The target is the bacterial ferric uptake regulation protein, Fur, an iron-responsive regulator of transcription; the chain shown may be only one domain of it.

Target sequence: MEKRHTIEFYKKLGLKITPQRLAILEYLENNRDHPSAEDIYNALKDRFPSMSFATVYNTLEVLMEKGLVKELGIDSSKKRFDPVVHTHHHFICKKCGRILDVERNFEITIPPELKDCDIVDFQVVFSGFCPNCKNK

Starting nanobody sequence: QVQLVESGGGLVQAGGSLRLSCAASGITEVLASMAWYRQDPGKQRALVARIGLVGGTKYDDSVKGRFTISRDNAKNTVHLQMNSLKPEDTAVYYCNAIVAGSQREYWGQGTQVTVSS

Backbone model:
Amino acid sequence: MEKRHTIEFYKKLGLKITPQRLAILEYLENNRDHPSAEDIYNALKDRFPSMSFATVYNTLEVLMEKGLVKELGIDSSKKRFDPVVHTHHHFICKKCGRILDVERNFEITIPPELKDCDIVDFQVVFSGFCPNCKNK
Amino acid sequence: QVQLVESGGGLVQAGGSLRLSCAASGITEVLASMAWYRQDPGKQRALVARIGLVGGTKYDDSVKGRFTISRDNAKNTVHLQMNSLKPEDTAVYYCNAIVAGSQREYWGQGTQVTVSS
């Protein structure tokens, strides 16, 4: 019943609905670890044995195009993904790579160079050592 | 254009329950997420609960087990069932929605929840 309404909403977005695409979005919406495409593939491969890594990555690209998923550019070693979100910020641990959400907002003065731009978003990224890593 | 209208707030005694509702009107696009935020005087709005298009949820730790967020995608409504209310839950609660295509963010006017001891 709820899945039927979700399928109809996906059609309004112009998305072709597959069980794999629904599972990828569901994993992202229920996962706080900001997974990579590899993490998503490894989490779902037993459930969908014929699903390739390329299918996961192509699905992520489609979801990003439609505004349901955002790519985080804060981990230089691999791309990390976040479901469609309000404006929020992140911390990344320089040792273990753990990403934490920072939900508070920040006052940022728009630089004069950007005064004629339509600013729709900004990101604050903290980096350092998480509690598990700070004494090591 | 797009409007989010909250309802269901009010005065309740500690231990009681309220159900907040938010209806989005003027929507021609899919809502990727809907959420409830709270605002205490002199503070920024803080996330209470969020629900995604396929039902994934995120709760602030202080409300886990007491509050339940739900949405009806066909009606573009979101609800917050608030059980076992405490005086510290007293705040203005705001509905939030993000549109999938444009990624624009919309806010309601807020509804007051007051929990008396």

Every structure and every binding outcome below is computed, the outcomes coming from a model's own scoring of the interface, and nothing has been measured. Residues are numbered sequentially along each chain, not by an antibody scheme.

The first mutant carries L53Y and A100F. Versus the parent sequence, here the starting nanobody, it is predicted to bind far worse. Leu53, in CDR2, lies against Phe9, Tyr10 and Leu68 of the target, and its backbone hydrogen-bonds to Glu29. Ala100, in CDR3, only grazes Leu13, Lys66, Gly67 and Leu68. The model cannot place the mutant with confidence, so the new contacts are unknown. Both mutations add bulk, which may be the trouble, but the pair cannot say which residue matters more. The parent sequence stays as it was.

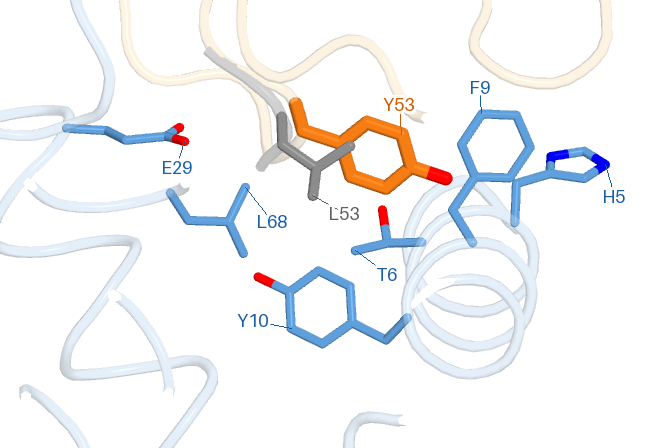
L53Y, with the old side chain in gray, the new one in orange and target residues including Phe9, Tyr10, Glu29 and Leu68 in blue, the mutant laid onto the parent pose. Only one of the repeated predictions is pictured each time, with dashes for its possible hydrogen bonds; the text follows the consensus of the predictions, so the two can differ.

The next mutant combines S33W in CDR1 with Q103L in CDR3, and the two together are predicted to be strongly destabilizing for binding. In the parent sequence Ser33 has no steady contact with the target, while Gln103 rests on the target's Gly67. The mutant has no reliable predicted pose. Trp33 is much larger than serine and Leu103 gives up a polar group, so either change could plausibly disturb the interface; nothing here separates them. Neither mutation is kept.

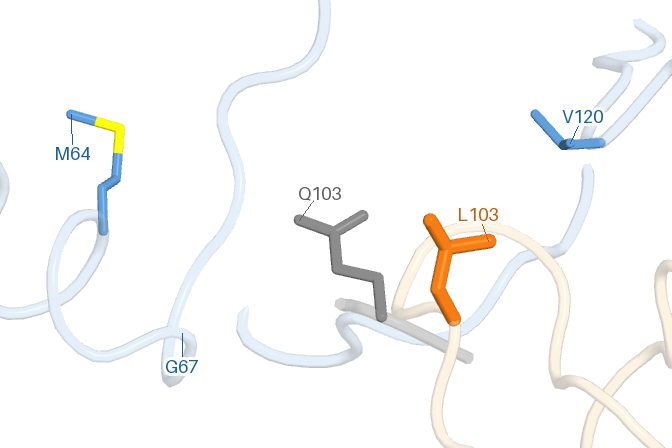
Q103L, with the target's Met64, Gly67 and Val120 drawn.

L53Y now comes alone, on the same starting sequence. The nanobody bearing it is predicted to engage the target far less tightly than the parent does. Leu53 is the CDR2 residue set against Phe9, Tyr10 and Leu68, and again the model finds no pose it trusts once tyrosine replaces it. So Tyr53 by itself is enough to bring a large predicted loss, whatever A100F adds to it. Tyrosine is bigger than leucine and carries a hydroxyl, and either property may suit this greasy contact poorly. Leu53 stays.

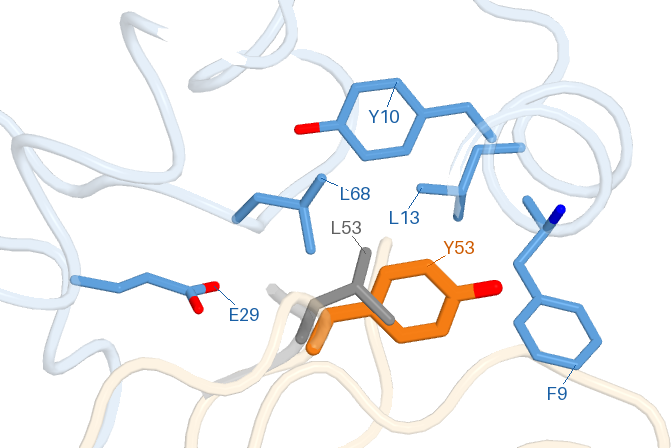
L53Y as a single mutation, with the target's Phe9, Tyr10, Leu13, Glu29 and Leu68 drawn.

L53H puts a smaller, more polar ring at the same CDR2 position, and it is predicted to weaken affinity for the target greatly. The parent's leucine offers a purely aliphatic surface to Phe9, Tyr10 and Leu68; histidine does not. The likely cost is polarity in a mostly nonpolar setting, though the mutant's pose is too uncertain to show what His53 would touch. The parent sequence is unchanged.

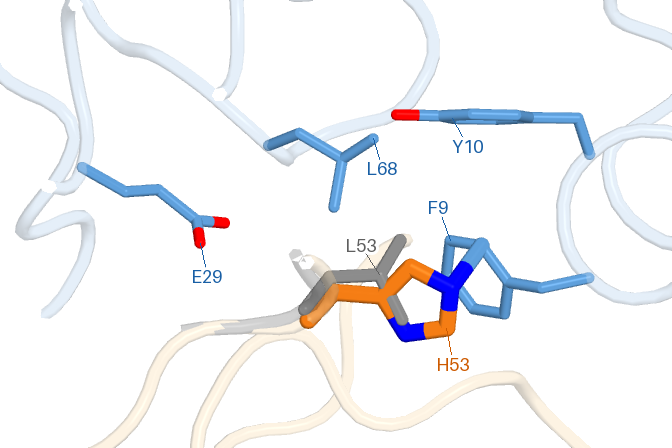
L53H, with the target's Phe9, Tyr10, Glu29 and Leu68 drawn.

With L53R, the nanobody appears, in the model's prediction, to bind the target much less tightly. Arginine is long and positively charged, and it replaces a side chain that sits among Phe9, Tyr10 and Leu68. Glu29 is close enough to hydrogen-bond with the backbone of residue 53, so an acidic partner is not far away, yet that does not rescue the prediction. Placing a charge against nonpolar side chains is the probable problem. No dependable pose emerges, and Leu53 is retained.

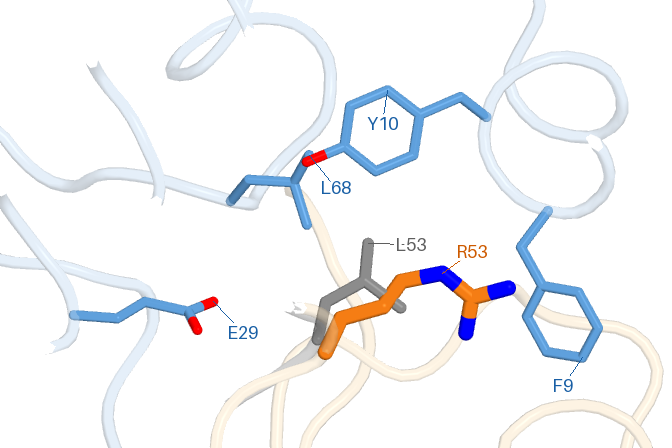
L53R laid onto the parent pose, with the target's Phe9, Tyr10, Glu29 and Leu68 drawn.

G55L moves two residues along CDR2, and for binding to the target the mutant is predicted to be far weaker than the parent sequence. Gly55 has no side chain; what it contributes is a backbone hydrogen bond to the target's Glu29. Leucine brings a sizeable side chain to a place where the parent has none, and the model no longer gives a confident placement. Crowding is a reasonable inference, but the new contacts cannot be read. Gly55 remains.

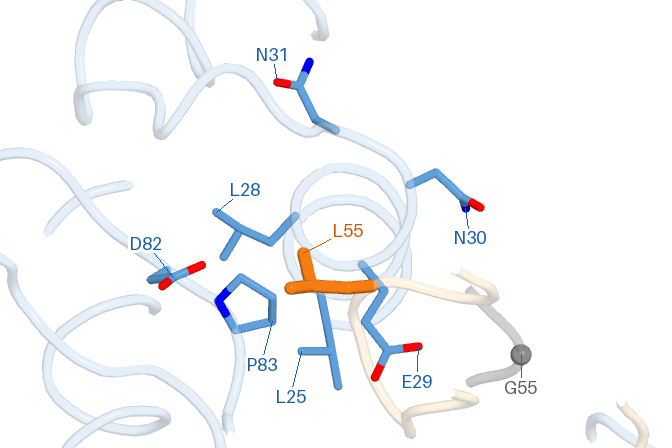
G55L laid onto the parent pose, with the target's Leu25, Leu28, Glu29, Asn30, Asn31, Asp82 and Pro83 drawn.

A100F is now tested without a partner. Versus the parent sequence, it is predicted to bind far worse. Ala100 lies in CDR3 and makes only light contact with Leu13, Lys66, Gly67 and Leu68. The neighbors include nonpolar residues, so a phenylalanine might look welcome there on polarity alone. Its size is the likelier objection, as it is far larger than alanine. The pose is not resolved with confidence, so this remains an inference. The mutation is dropped.

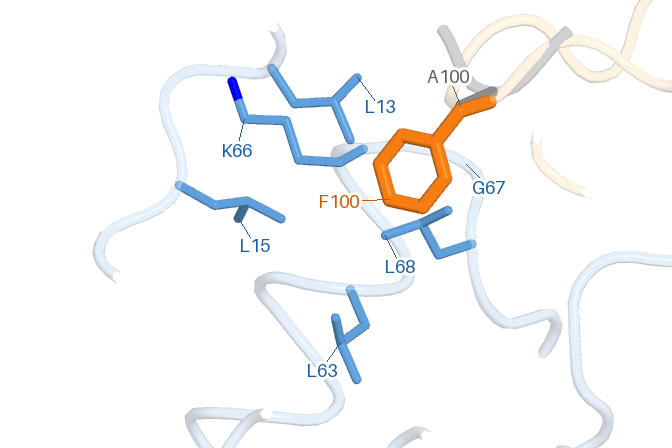
A100F laid onto the parent pose, with the target's Leu13, Leu15, Leu63, Lys66, Gly67 and Leu68 drawn.

G56S is a small change in CDR2, glycine to serine, and its predicted effect on binding is strongly destabilizing. Like Gly55, Gly56 uses its backbone to hydrogen-bond to the target's Glu29. Serine is among the smallest side chains, yet the model loses its confident pose. The position may simply have no room to spare for a side chain, although serine also adds polarity, and this mutant alone cannot tell the two apart. Gly56 stays.

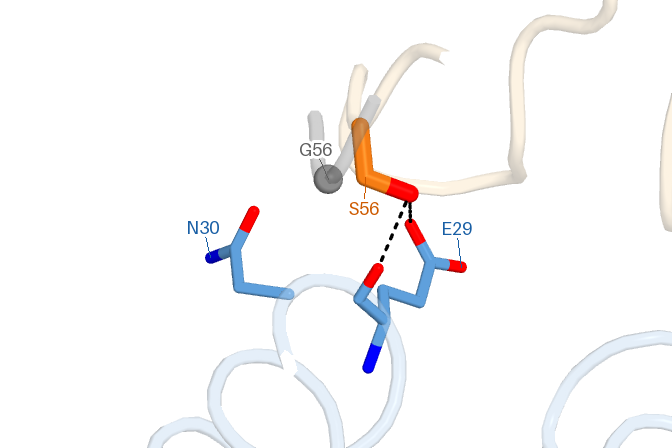
G56S, with the target's Glu29 and Asn30 drawn.

The next mutant pairs K58N in CDR2 with G101E in CDR3. It is predicted to engage the target more tightly than the parent does, a plain improvement. Lys58 had formed salt bridges with the target's Asp101 and Glu103; Asn58 gives these up and packs on Arg32 instead. Gly101 had merely brushed Lys66, whereas Glu101 packs on Leu13 and Lys66 and forms a salt bridge with Lys66. Gln103 also trades its packing on Gly67 for a side-chain hydrogen bond to that residue's backbone. The new charge pairing offers a plausible reason for the gain, but the mutations were made together and the credit cannot be divided. Both are carried forward, and this mutant becomes the parent sequence.

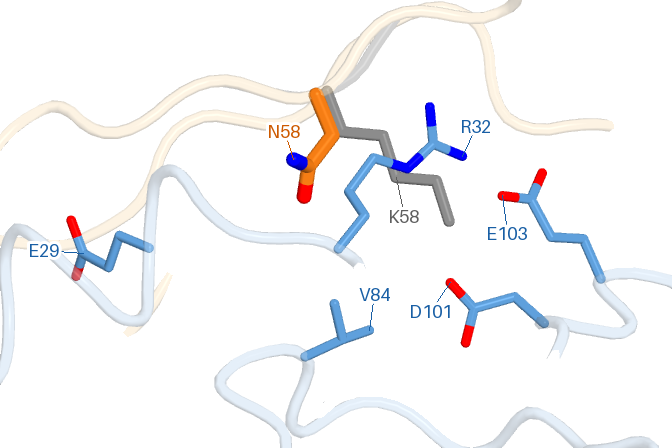
K58N, with the target's Glu29, Arg32, Val84, Asp101 and Glu103 drawn.

On this new parent, V54L in CDR2 is joined by Q103R in CDR3, and the pair is predicted to weaken affinity for the target. Val54 packs on Leu25, Glu26 and Glu29, with a backbone hydrogen bond to Glu29. Leu54 keeps all of that and also reaches Thr6. Arg103 packs on Gly67 and hydrogen-bonds to the backbone of Met64, where Gln103 had bonded to the backbone of Gly67. On paper little is lost, so the contacts do not explain the result. Neither mutation is kept.

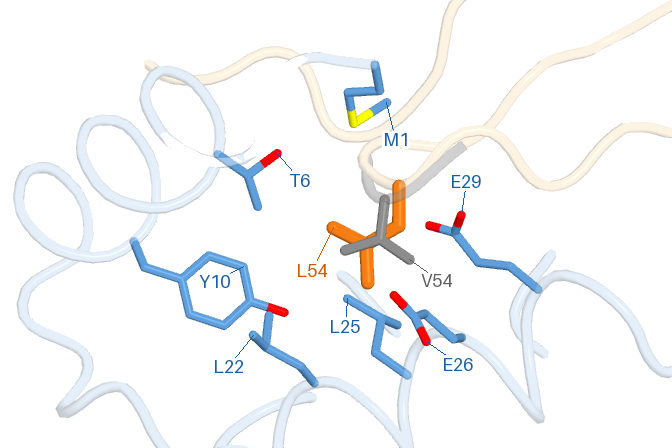
V54L from the double mutant, with the target's Met1, Thr6, Tyr10, Leu22, Leu25, Glu26 and Glu29 drawn.

With V54T, the nanobody is predicted to bind the target less tightly. Threonine is close to valine in size, and it preserves the packing on Leu25, Glu26 and Glu29 as well as the backbone hydrogen bond to Glu29. It even adds a side-chain hydrogen bond to Glu29. Against that, Gln103 loses its bond to the backbone of Gly67. The main chemical difference is the hydroxyl, so the extra polarity may cost more than the added bond returns. Val54 stays in the parent sequence.

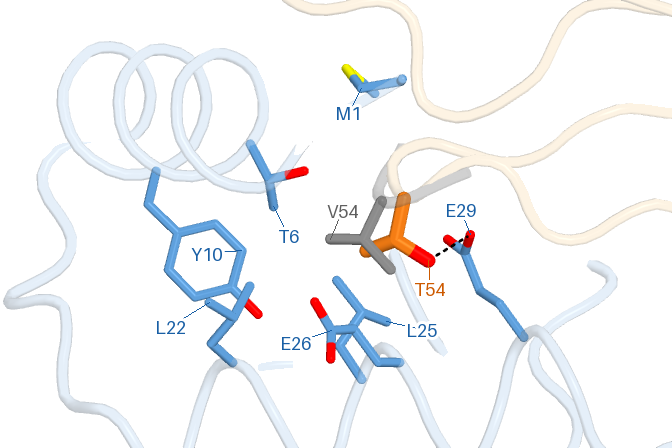
V54T, with the target's Met1, Thr6, Tyr10, Leu22, Leu25, Glu26 and Glu29 drawn.

G52D and L53F change two neighboring CDR2 residues, and the resulting mutant is predicted to bind the target far less strongly than the parent. Gly52 sits lightly near Glu29, and Leu53 keeps its place against Phe9, Tyr10 and Leu68. Asp52 brings a negative charge close to the acidic Glu29, which is likely unfavorable. Phe53 is nonpolar but bulkier than leucine. The model offers no confident pose, and the blame cannot be apportioned. Both parent residues remain.

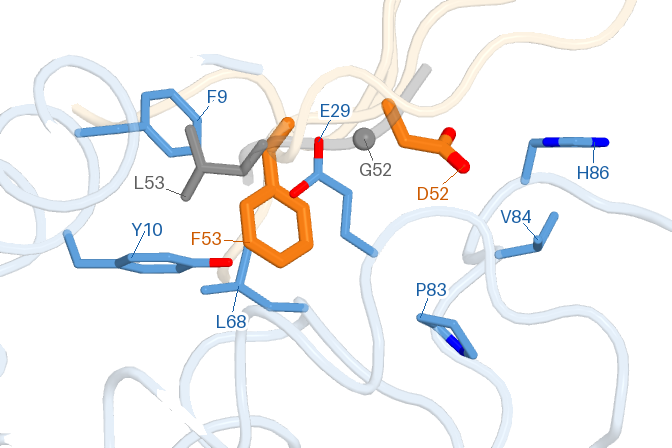
L53F and G52D, with the target's Phe9, Tyr10, Glu29, Leu68, Pro83, Val84 and His86 drawn.

The following mutant carries G56R in CDR2 and E101P in CDR3. Versus the parent sequence, it is predicted to bind far worse. Gly56 donates no side chain, only its backbone hydrogen bond to Glu29, and arginine is very large by comparison. Pro101 cannot replace the charge that let Glu101 pair with Lys66. Either loss is a credible cause, and with the pose unresolved they cannot be weighed separately. For Gly56, though, the result agrees with the earlier serine mutant. The parent is unchanged.

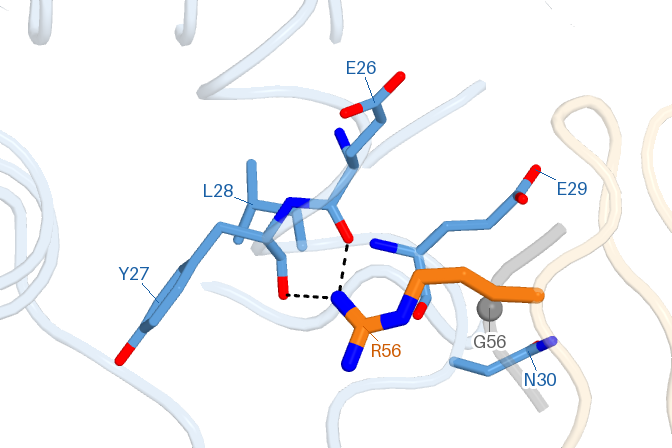
G56R, with the target's Glu26, Tyr27, Leu28, Glu29 and Asn30 drawn.

V54F together with Y59P, both in CDR2, is predicted to be strongly destabilizing for binding. Here a pose is visible, and it has shifted. Phe54 finds a broad set of partners in Leu25, Leu28, Glu29, Leu63, Leu68, Val69 and Pro83, and its backbone bonds to that of Asn30. Ala100 also packs on Leu68. In exchange, Leu53 loses its backbone hydrogen bond to Glu29 and Gln44 loses its side-chain bond to the backbone of Asn105. Residue 59 has no steady target contact before or after. The large aromatic ring may favor a different, poorer placement, but Pro59 could contribute. Neither mutation is kept.

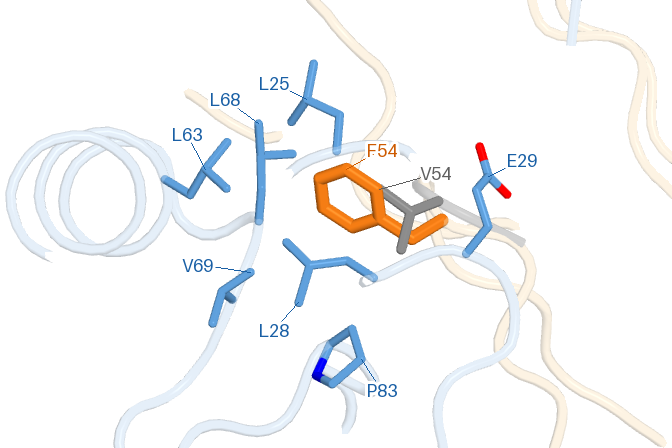
V54F in its new pose with the old binder laid onto it, and the target's Leu25, Leu28, Glu29, Leu63, Leu68, Val69 and Pro83 drawn.

G56A adds just a methyl group to the CDR2 glycine that bonds to Glu29 through its backbone. The nanobody bearing it is predicted to engage the target far less tightly than the parent does. Alanine has no polar group and no charge, so those features are not needed to produce the loss seen at this position; the presence of any side chain seems the simpler explanation. The mutant's pose is again uncertain. Gly56 stays.

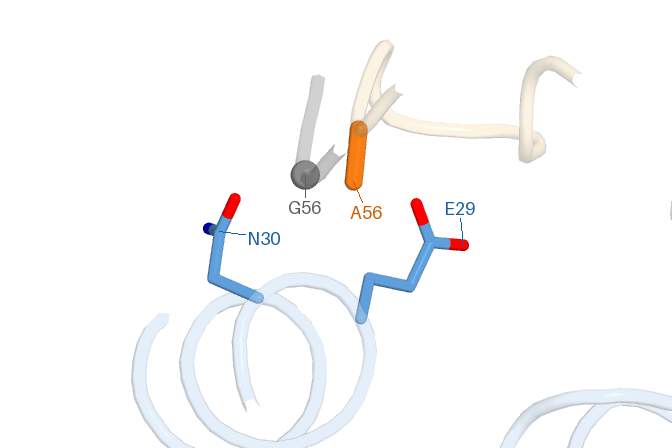
G56A, with the target's Glu29 and Asn30 drawn.

V54L returns without Q103R, and alone it is predicted to weaken affinity for the target greatly. Leu54 again holds Leu25, Glu26 and Glu29 and adds Thr6. Elsewhere, Arg45 gains a backbone hydrogen bond to Asn105 and Gln103 packs on Gly67, while Leu53 gives up its packing on Leu68. That last loss, perhaps caused by the larger neighbor, is a possible but partial explanation. Leucine at 54 is thus enough for a predicted loss; the smaller penalty when Arg103 was present hints at some compensation, no more than that. Val54 is retained.

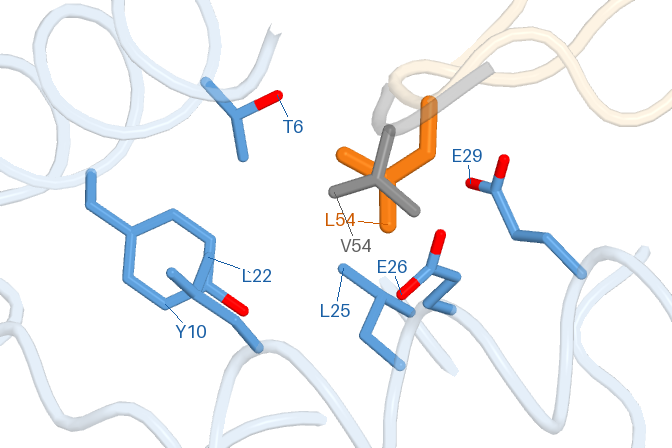
V54L as a single mutation, with the target's Thr6, Tyr10, Leu22, Leu25, Glu26 and Glu29 drawn.

V54Y in CDR2 and I98F in CDR3 come next, as a pair. With them, the nanobody is predicted to bind the target much less tightly. Val54 packs on Leu25, Glu26 and Glu29, and Ile98 packs on Val85 and His86. Each is replaced by a larger aromatic residue, and the model can no longer place the complex with confidence. Excess size is the shared suspect, but the separate contributions are hidden. The parent sequence keeps both Val54 and Ile98.

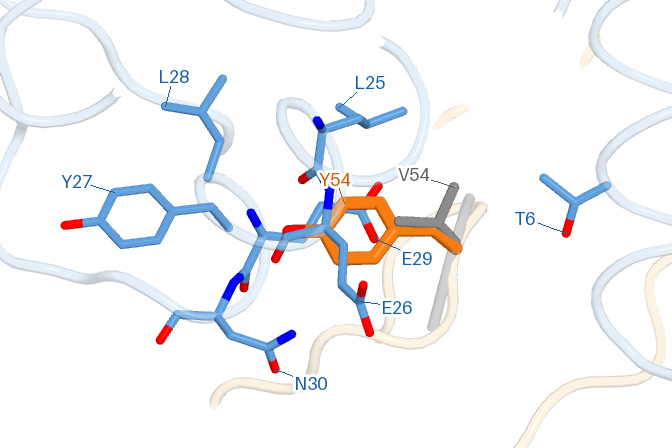
V54Y laid onto the parent pose, with the target's Thr6, Leu25, Glu26, Tyr27, Leu28, Glu29 and Asn30 drawn.

I98V trims the same CDR3 residue by one carbon, and the mutant is predicted to bind the target far more strongly than the parent sequence. Val98 still packs on His86 but no longer on Val85. Arg50 loses its hydrogen bond and packing with His86, and Gln103 its bond to the backbone of Gly67. Other contacts appear: the backbone of Thr28 bonds to Lys12, the side chain of Asn58 bonds to the backbone of Glu29, and Ala100 packs on Leu68. The smaller side chain may let the rest of the interface settle better, though the contacts alone do not account for so large a gain. I98V joins K58N and G101E in the parent sequence.

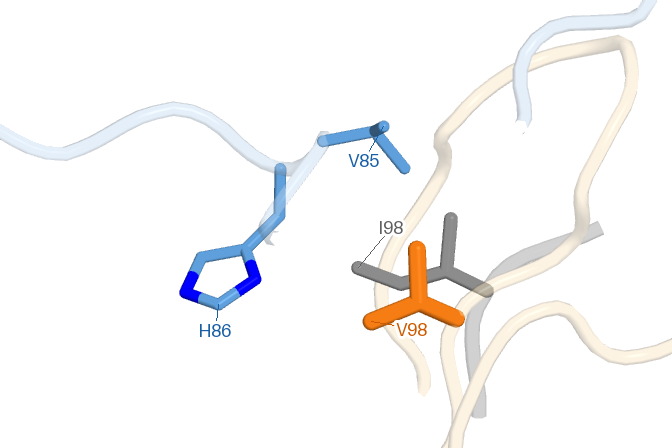
I98V, with the target's Val85 and His86 drawn.

The best design overall is therefore the starting nanobody with K58N, I98V and G101E, predicted to bind far better than the start: QVQLVESGGGLVQAGGSLRLSCAASGITEVLASMAWYRQDPGKQRALVARIGLVGGTNYDDSVKGRFTISRDNAKNTVHLQMNSLKPEDTAVYYCNAVVAESQREYWGQGTQVTVSS

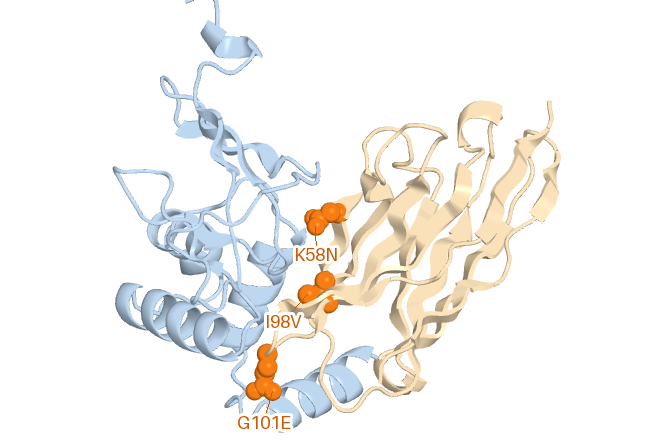
The whole final complex, with the target in pale blue, the binder in pale orange and the side chains that differ from the start as orange spheres.

What this target wants, as far as the predictions go, is a closely fitted CDR2 supported by a modest CDR3. Position 53 favors leucine, an aliphatic side chain against Phe9, Tyr10 and Leu68: tyrosine, histidine and arginine each fail alone, and phenylalanine fails alongside G52D. Position 54 favors valine, near Leu25, Glu26 and Glu29. Leucine and threonine are each predicted to be worse there, so neither more bulk nor a hydroxyl helps, and the aromatic residues fare badly in pairs. Glycine is favored at 55 and 56, where the backbone bonds to Glu29; even alanine at 56 is predicted to cost a great deal.

In CDR3, position 98 favors valine over isoleucine beside His86, and position 100 favors alanine over phenylalanine near Leu13 and Leu68. Asn58 and Glu101 are favored as a pair, with their shares unknown. Asn58 meets Arg32 and the backbone of Glu29 in the final pose, while Glu101 rests on Leu13 and its earlier salt bridge with Lys66 is no longer among the contacts. Gln103 is best left alone for now, since its replacements were only tried in company.

The predictions thus advise against added bulk at these tight positions, and against polar or charged groups at 53. They also warn against counting contacts: several mutants keep or gain them and are still predicted to bind worse.